The target was a nuclear transport factor 2 family protein from Asticcacaulis, possibly a single domain of it: MSGETELVRRYLRLYRERDRETCAGLLTERFTFTSPNDDHIDKAAYFERCWPPGDTVKRFEVTHIAVTGTVVFVRYLAKWPDQPAFHNVERFSIYNDRIAAIQVYFGAAA

The starting design was an 89-residue minibinder: MKMDLEDLKFILEMFRGFNEDSAQQFLSNNKDTIVIDEDGNESTLSELLKRRGFSGDGSVIKVPKTTTDKKDQDKAFEDFLDMILGIKR

In silico complex, binder last:
């Protein structure tokens, strides 16, 4: 298992466990997040808008993972309260053993 | 970033069942990614797509949206993969 893959799996585990402080430490200072709803938002904005409140994650399963160079792609199944389960793909760009960027591709409801 | 055709296929397979806009966004977002073909030749994803007869972002290939049959959707996705990867059937 590559160091990049280990980093991304650790980030996703900590995200599921709601460990915001440790997750933030795994991101670079110039971290950006991009999705269909957000265009290159910084770390502070990411945690404000995209970090779900409280203990709300019902299900989170990585179904596919691939690494090429210093980029990791993940497809996962997730379930939030009162919403259908869904799949997304996320691209993680790695720099100096930290996550420099996340790009999200929205999938369909599972 | 560099990937061979096996890597490209595996990553594209992650988008099965997604709408065509998401796969299109992936192709566009990664247009400068270097792809290594079966002969060891390198090109950008954009150049590969053009050689396959697409636009550089794949915009000329879309799953027909007039069908909701899952079997037809899977067939269209398989055809999409075959065209990108250079597989004749």
């Amino acid at each position: 298992m590559s160091g990049e893959t280990e980093l991304v799996r650790r980030y996703l585990r900590l995200y599921r466990e709601r460990d915001r402080e440790t997750c933030a430490g795994l991101l670079t200072e110039r971290f950006t997040f991009t999705s269909p709803n957000d265009d290159h938002i910084d770390k502070a904005a990411y945690f404000e808008r995209c970090w779900p409140p409280g203990d709300t994650v019902k299900r989170f399963e990585v179904t596919h993972i691939a690494v090429t160079g210093t980029v990791v792609f993940v497809r996962y199944l997730a379930k939030w309260p009162d919403q259908p389960a869904f799949h997304n793909v996320e691209r993680f760009s790695i720099y100096n053993d930290r996550i420099a960027a996340i790009q999200v591709y929205f999938g369909a409801a599972a | 970033m560099k990937m061979d055709l096996e890597d490209l296929k595996f990553i594209l397979e992650m988008f099965r069942g997604f709408n065509e806009d998401s796969a299109q966004q992936f192709l566009s977002n990664n247009k400068d990614t270097i792809v290594i073909d079966e002969d060891g030749n390198e090109s950008t994803l954009s150049e590969l797509l053009k050689r396959r007869g697409f636009s550089g972002d794949g915009s000329v290939i879309k799953v027909p949206k007039t069908t909701t049959d899952k079997k037809d959707q899977d067939k269209a996705f398989e055809d999409f993969l075959d065209m990108i990867l250079g597989i004749k059937r």

The site lay on the target's β-strands. Phe73, Val89 and Tyr105 formed a largely hydrophobic patch, accompanied by His64 to Thr68, Arg75, Arg91 and the segments around His87 and Phe106. The binder met it with its N-terminus, first two helices and the loop between them. All structures and binding effects here were computed, not measured.

## Variant 1: positions 11 and 30

This variant combined p.Ile11Met and p.Asn30Glu. The binder's Ile11, in helix 1, had touched target Phe73, while Asn30, in helix 2, had hydrogen-bonded to target Arg91. Predicted binding was lower. Met11 additionally reached Ala66 and Thr68, and Glu30 formed a salt bridge with Arg91, but binder Asn29 no longer rested against target Tyr105. Neither substitution could be blamed individually.

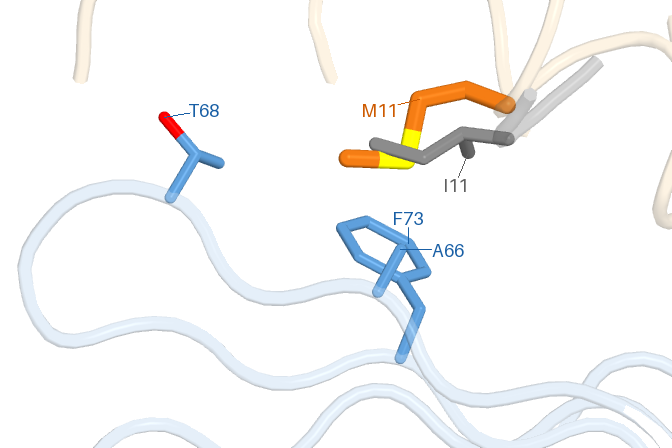
The p.Ile11Met substitution beside target Ala66, Thr68 and Phe73, with the old side chain gray, the new one orange and target residues blue. Here and below, any dashes link polar atoms that lie close in one sampled model; the description keeps to bonds found in a majority of the models.

## Variant 2: position 18

The p.Phe18Gln substitution replaced a loop residue that had lain across target His87, Asn88, Val89, Phe106 and Gly107. It was predicted to be unfavorable for binding. The binder adopted a different pose, with Gln18 against target Arg75. A flexible amide probably could not cover the surface that the ring had.

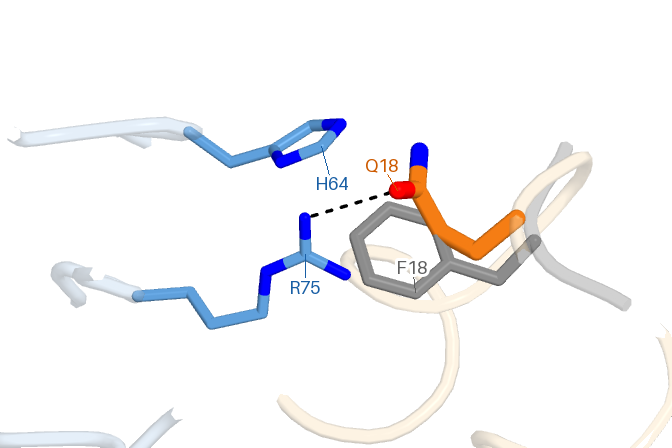
The p.Phe18Gln substitution near target His64 and Arg75, with the old binder overlaid on the new pose.

## Variant 3: position 11

Here p.Ile11Val shortened the side chain facing target Phe73. Of the two designs, the better predicted binder was the best design so far. Val11 touched Phe73, Val89 and Tyr105, but the pose shifted and the binder's N-terminus left target Thr68 and Val71. Isoleucine's extra carbon may have helped hold helix 1 in register.

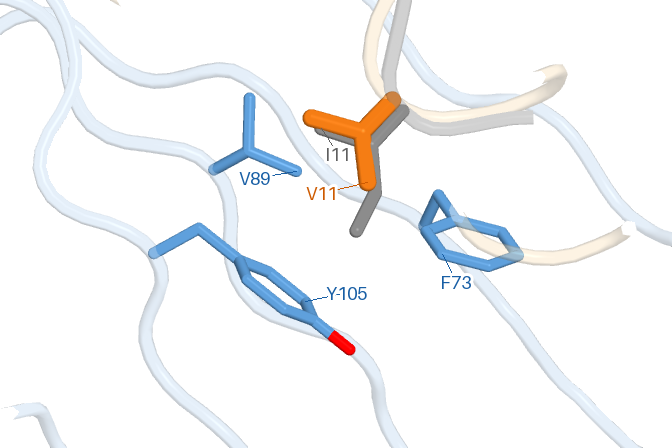
The p.Ile11Val substitution with target Phe73, Val89 and Tyr105, the old binder overlaid on the new pose.

## Variant 4: positions 2 and 30

The substitutions were p.Lys2Gln and p.Asn30Trp. Lys2 had made a backbone hydrogen bond to target Thr68, and Asn30 had bonded to Arg91. Against the best design so far, modelled binding was much weaker. In a different pose, Gln2 only grazed target Gln103 and Tyr105, while Trp30 lay against Tyr105 and bonded to the Phe106 backbone. Both original hydrogen bonds were gone, though either substitution could have caused the move.

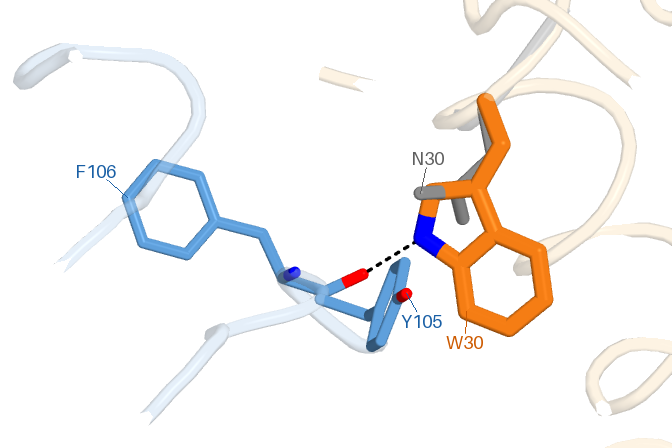
The p.Asn30Trp substitution with target Tyr105 and Phe106, the old binder overlaid on the new pose.

## Variant 5: positions 10 and 22

With p.Phe10Asn and p.Ser22His, the binder exchanged a ring that touched target Ala66 and a serine that hydrogen-bonded to the target's Phe106 backbone. The variant ranked below the best design so far for predicted binding. His22 kept that bond, but Asn10 made no lasting contact and the interactions around target Tyr105 rearranged. Lost hydrophobic cover at Ala66 was one plausible cause.

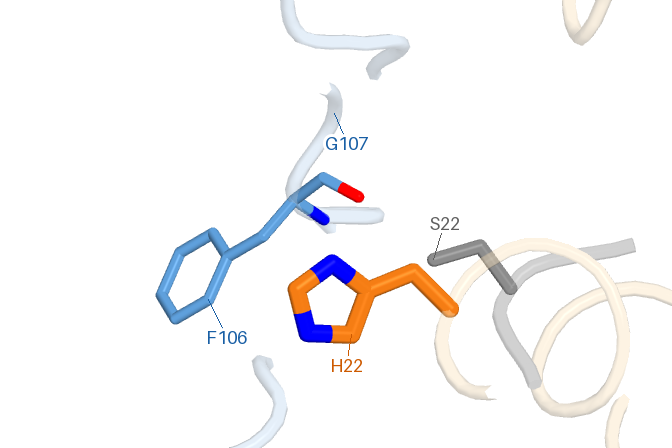
The p.Ser22His substitution beside target Phe106 and Gly107.

## Variant 6: positions 11 and 15

This variant paired p.Ile11Met with p.Phe15Arg, altering helix 1 residues that had contacted target Phe73 and target Val89 and Tyr105, respectively. The pair badly hurt predicted binding. The complex could not be modelled reliably. Since variant 1 had still docked with Met11, suspicion fell on Arg15, which would put a charge against the hydrophobic patch.

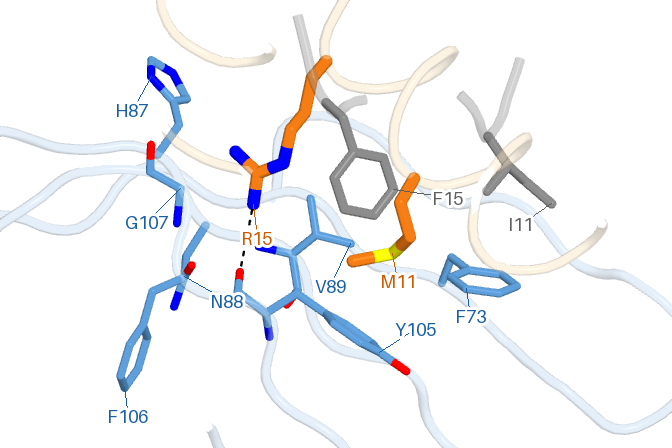
The p.Phe15Arg and p.Ile11Met substitutions, with target residues including Phe73, Val89 and Tyr105.

## Variant 7: position 23

The p.Ala23Leu substitution changed a helix 2 residue with no consistent target contact. Predicted binding was higher, and this became the best design so far. Leu23 also stayed clear of the target, so contacts did not explain the gain, although better packing within the binder was conceivable.

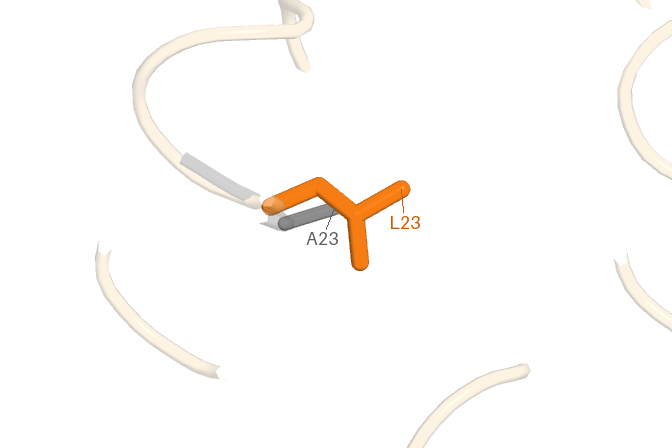
The p.Ala23Leu substitution, with no target residue close enough to draw.

## Variant 8: positions 22 and 23

Here p.Ser22Gly replaced the serine bonded to the target's Phe106 backbone, and p.Leu23Ala restored alanine away from the interface. The combination was computed to be unfavorable for binding. Gly22 merely brushed target Tyr105 and Phe106, and Ala23 made no contact. Losing the hydrogen bond may have mattered, but undoing the leucine could have been enough.

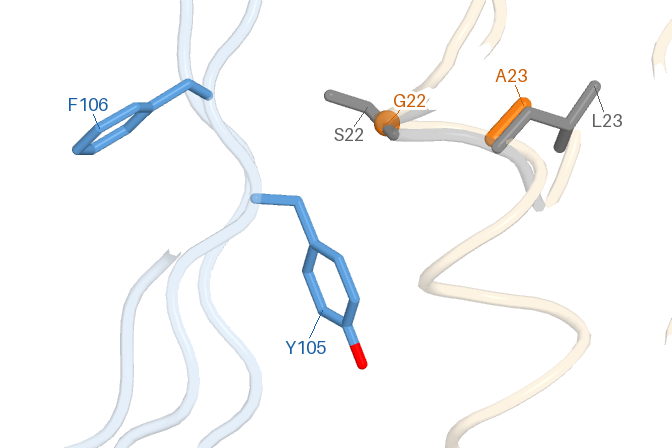
The p.Ser22Gly and p.Leu23Ala substitutions, with target Tyr105 and Phe106.

## Variant 9: positions 26 and 79

The substitutions were p.Phe26Leu, in helix 2 against target Phe73 and Tyr105, and p.Asp79Lys, in helix 4 outside the interface. Between this variant and the best design so far, the prediction favored the latter. Leu26 kept both partners, Lys79 had none, and binder Met1 lost target Phe73. Leucine may have fitted the target's rings less fully, though the charge reversal could also have contributed.

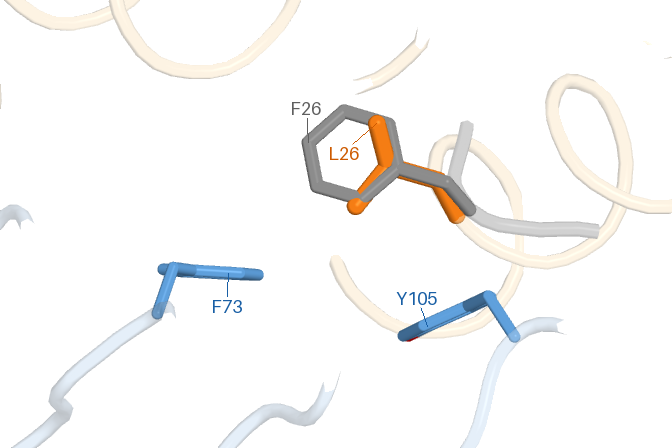
The p.Phe26Leu substitution beside target Phe73 and Tyr105.

## Variant 10: position 14

The p.Met14Tyr substitution replaced a helix 1 residue nestled among target His64, Ile65, Phe73, Val74 and Arg75, its backbone hydrogen-bonded to Arg75. Relative to the best design so far, predicted binding was far weaker. No dependable docking emerged. A rigid, bulky ring probably could not fit where the flexible methionine had.

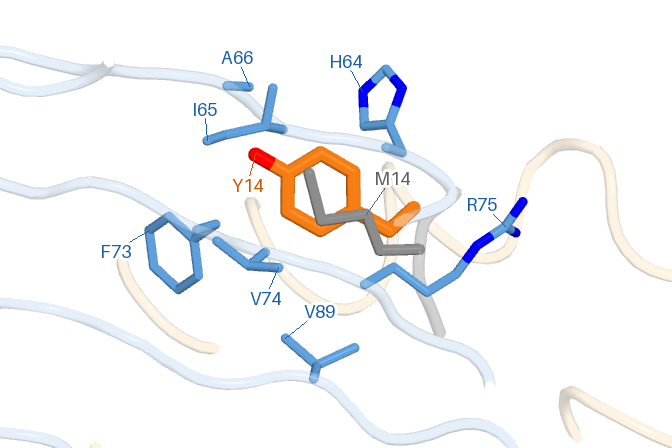
The p.Met14Tyr substitution, with target residues including His64, Ile65, Phe73 and Arg75.

## Variant 11: positions 7 and 30

This variant combined p.Asp7Gln, at a helix 1 position without regular target contact, and p.Asn30Glu, opposite target Arg91. It ranked above the best design so far for predicted binding, and replaced it. Gln7 lightly touched target Val67 and Thr68, while Glu30 lay against Arg91 in a salt bridge. Charge pairing was an attractive explanation, but the same bridge had appeared in the weaker variant 1, and neither substitution was tested alone.

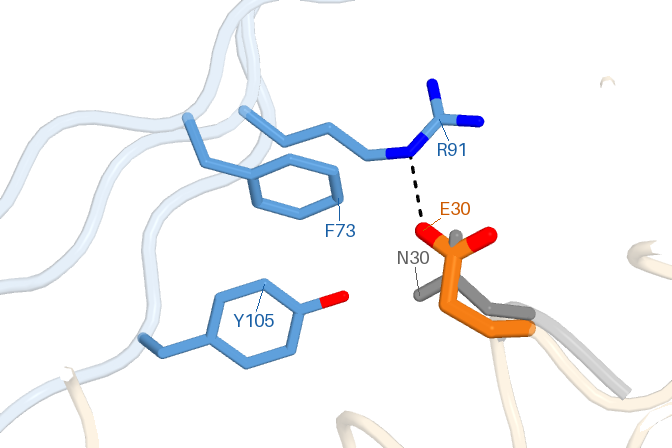
The p.Asn30Glu substitution with target Phe73, Arg91 and Tyr105.

## Variant 12: position 39

The p.Asp39Asn substitution removed a charge from a binder loop outside the interface. It neither helped nor hurt modelled binding appreciably, and was not kept. Asn39 likewise had no target partner, which probably explained the indifference.

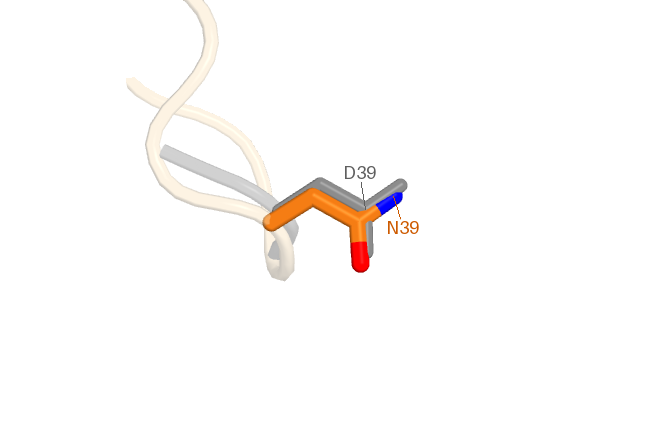
The p.Asp39Asn substitution, with no target residue near enough to show.

## Variant 13: positions 18 and 25

With p.Phe18Lys and p.Gln25Lys, lysines replaced the ring spanning target His87 to Val89 and Tyr105 to Gly107, and a helix 2 glutamine touching Tyr105. Computed binding was lower. Lys25 retained Tyr105, while Lys18 bonded to the His87 backbone but otherwise touched only Val89 and Gly107. As in variant 2, losing the ring's broad coverage seemed costly, although Lys25 may have shared responsibility.

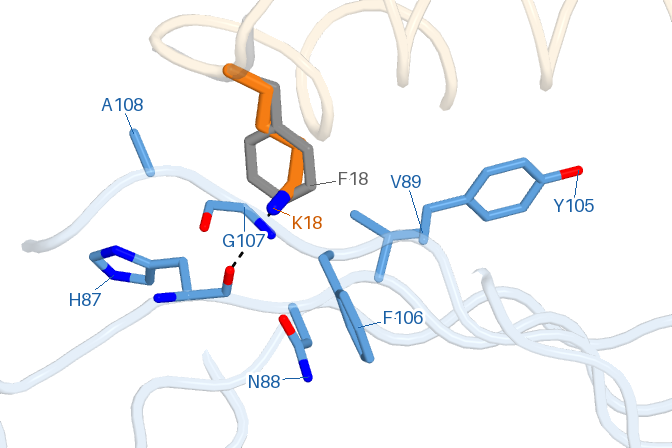
The p.Phe18Lys substitution, with target residues including His87, Val89 and Gly107.

## Variant 14: position 10

The p.Phe10Tyr substitution added a hydroxyl to the ring against target Ala66. It was predicted to be about neutral for binding, and Phe10 stayed. Tyr10 touched both Ala66 and His64, suggesting that the ring did the work and the hydroxyl was simply accommodated.

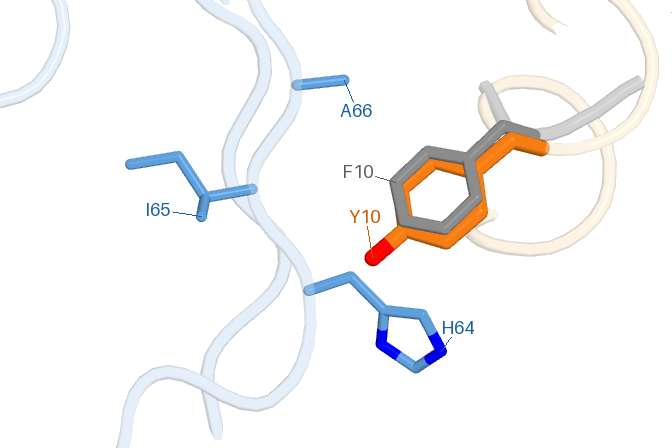
The p.Phe10Tyr substitution beside target His64, Ile65 and Ala66.

## Variant 15: positions 54 and 83

The substitutions were p.Phe54Leu, in a loop, and p.Met83Lys, in helix 4, where neither residue had engaged the target. Of the two designs, the better predicted binder was the variant, which became the best design so far. The new residues also lay outside the interface, so contacts offered no explanation and the credit could not be divided.

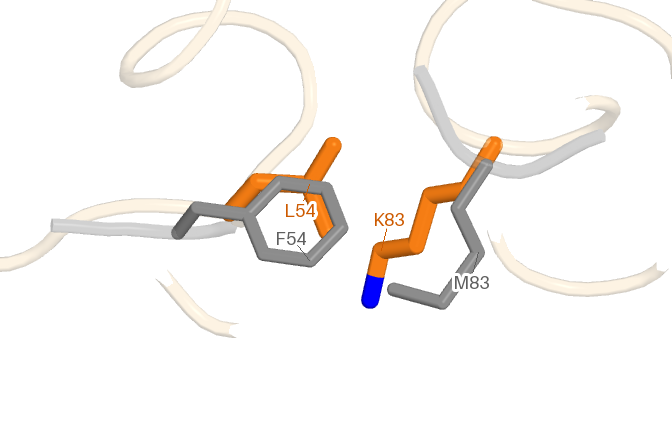
The p.Phe54Leu and p.Met83Lys substitutions, with no target residue close enough to draw.

## Variant 16: position 15

The p.Phe15Gln substitution replaced the ring against target Val89 and Tyr105. Compared with the best design so far, expected binding was much weaker. Gln15 kept Val89 but lost Tyr105, and binder Phe18 lost target His87. Together with variant 6, this suggested that a polar side chain was a poor match for this patch.

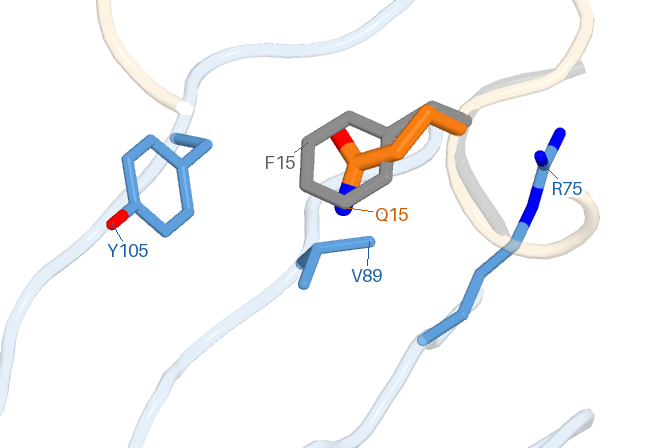
The p.Phe15Gln substitution with target Arg75, Val89 and Tyr105.

## The final design and the target's preferences

The best design overall was variant 15, carrying p.Asp7Gln, p.Ala23Leu, p.Asn30Glu, p.Phe54Leu and p.Met83Lys. Its predicted binding was far better than that of the starting design, and its interface was modelled with confidence.

Final sequence: MKMDLEQLKFILEMFRGFNEDSLQQFLSNEKDTIVIDEDGNESTLSELLKRRGLSGDGSVIKVPKTTTDKKDQDKAFEDFLDKILGIKR

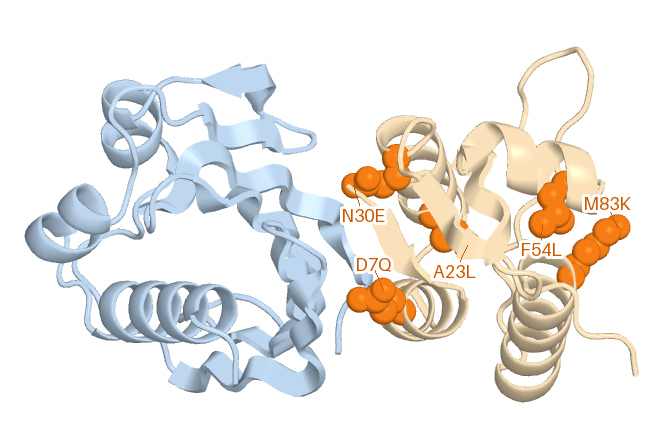
The final complex, with the target pale blue, the binder pale orange and side chains that differ from the start as orange spheres.

The predictions favored a hydrophobic binder face over target Phe73, Val89 and Tyr105. The clearest preferences were for flexible Met14 beside target His64 and Arg75, aromatic Phe15 against Val89 and Tyr105, Phe18 across the His87 and Phe106 segments, and isoleucine over valine at position 11. Position 10 accepted either phenylalanine or tyrosine, while support for Phe26 came only from a paired substitution.

Around this core, the favored design kept hydrogen bonds from the binder's Lys2 and Arg16 backbones to target Thr68 and Arg75, from Ser22 to the Phe106 backbone, and from Asn29 to Tyr105. It also set an acidic residue opposite target Arg91, though that residue's individual benefit was unresolved. Positions outside the interface, such as 23, were worth varying too. Above all, the predictions argued against a bulky ring at binder position 14 and polar or charged side chains at positions 15 and 18.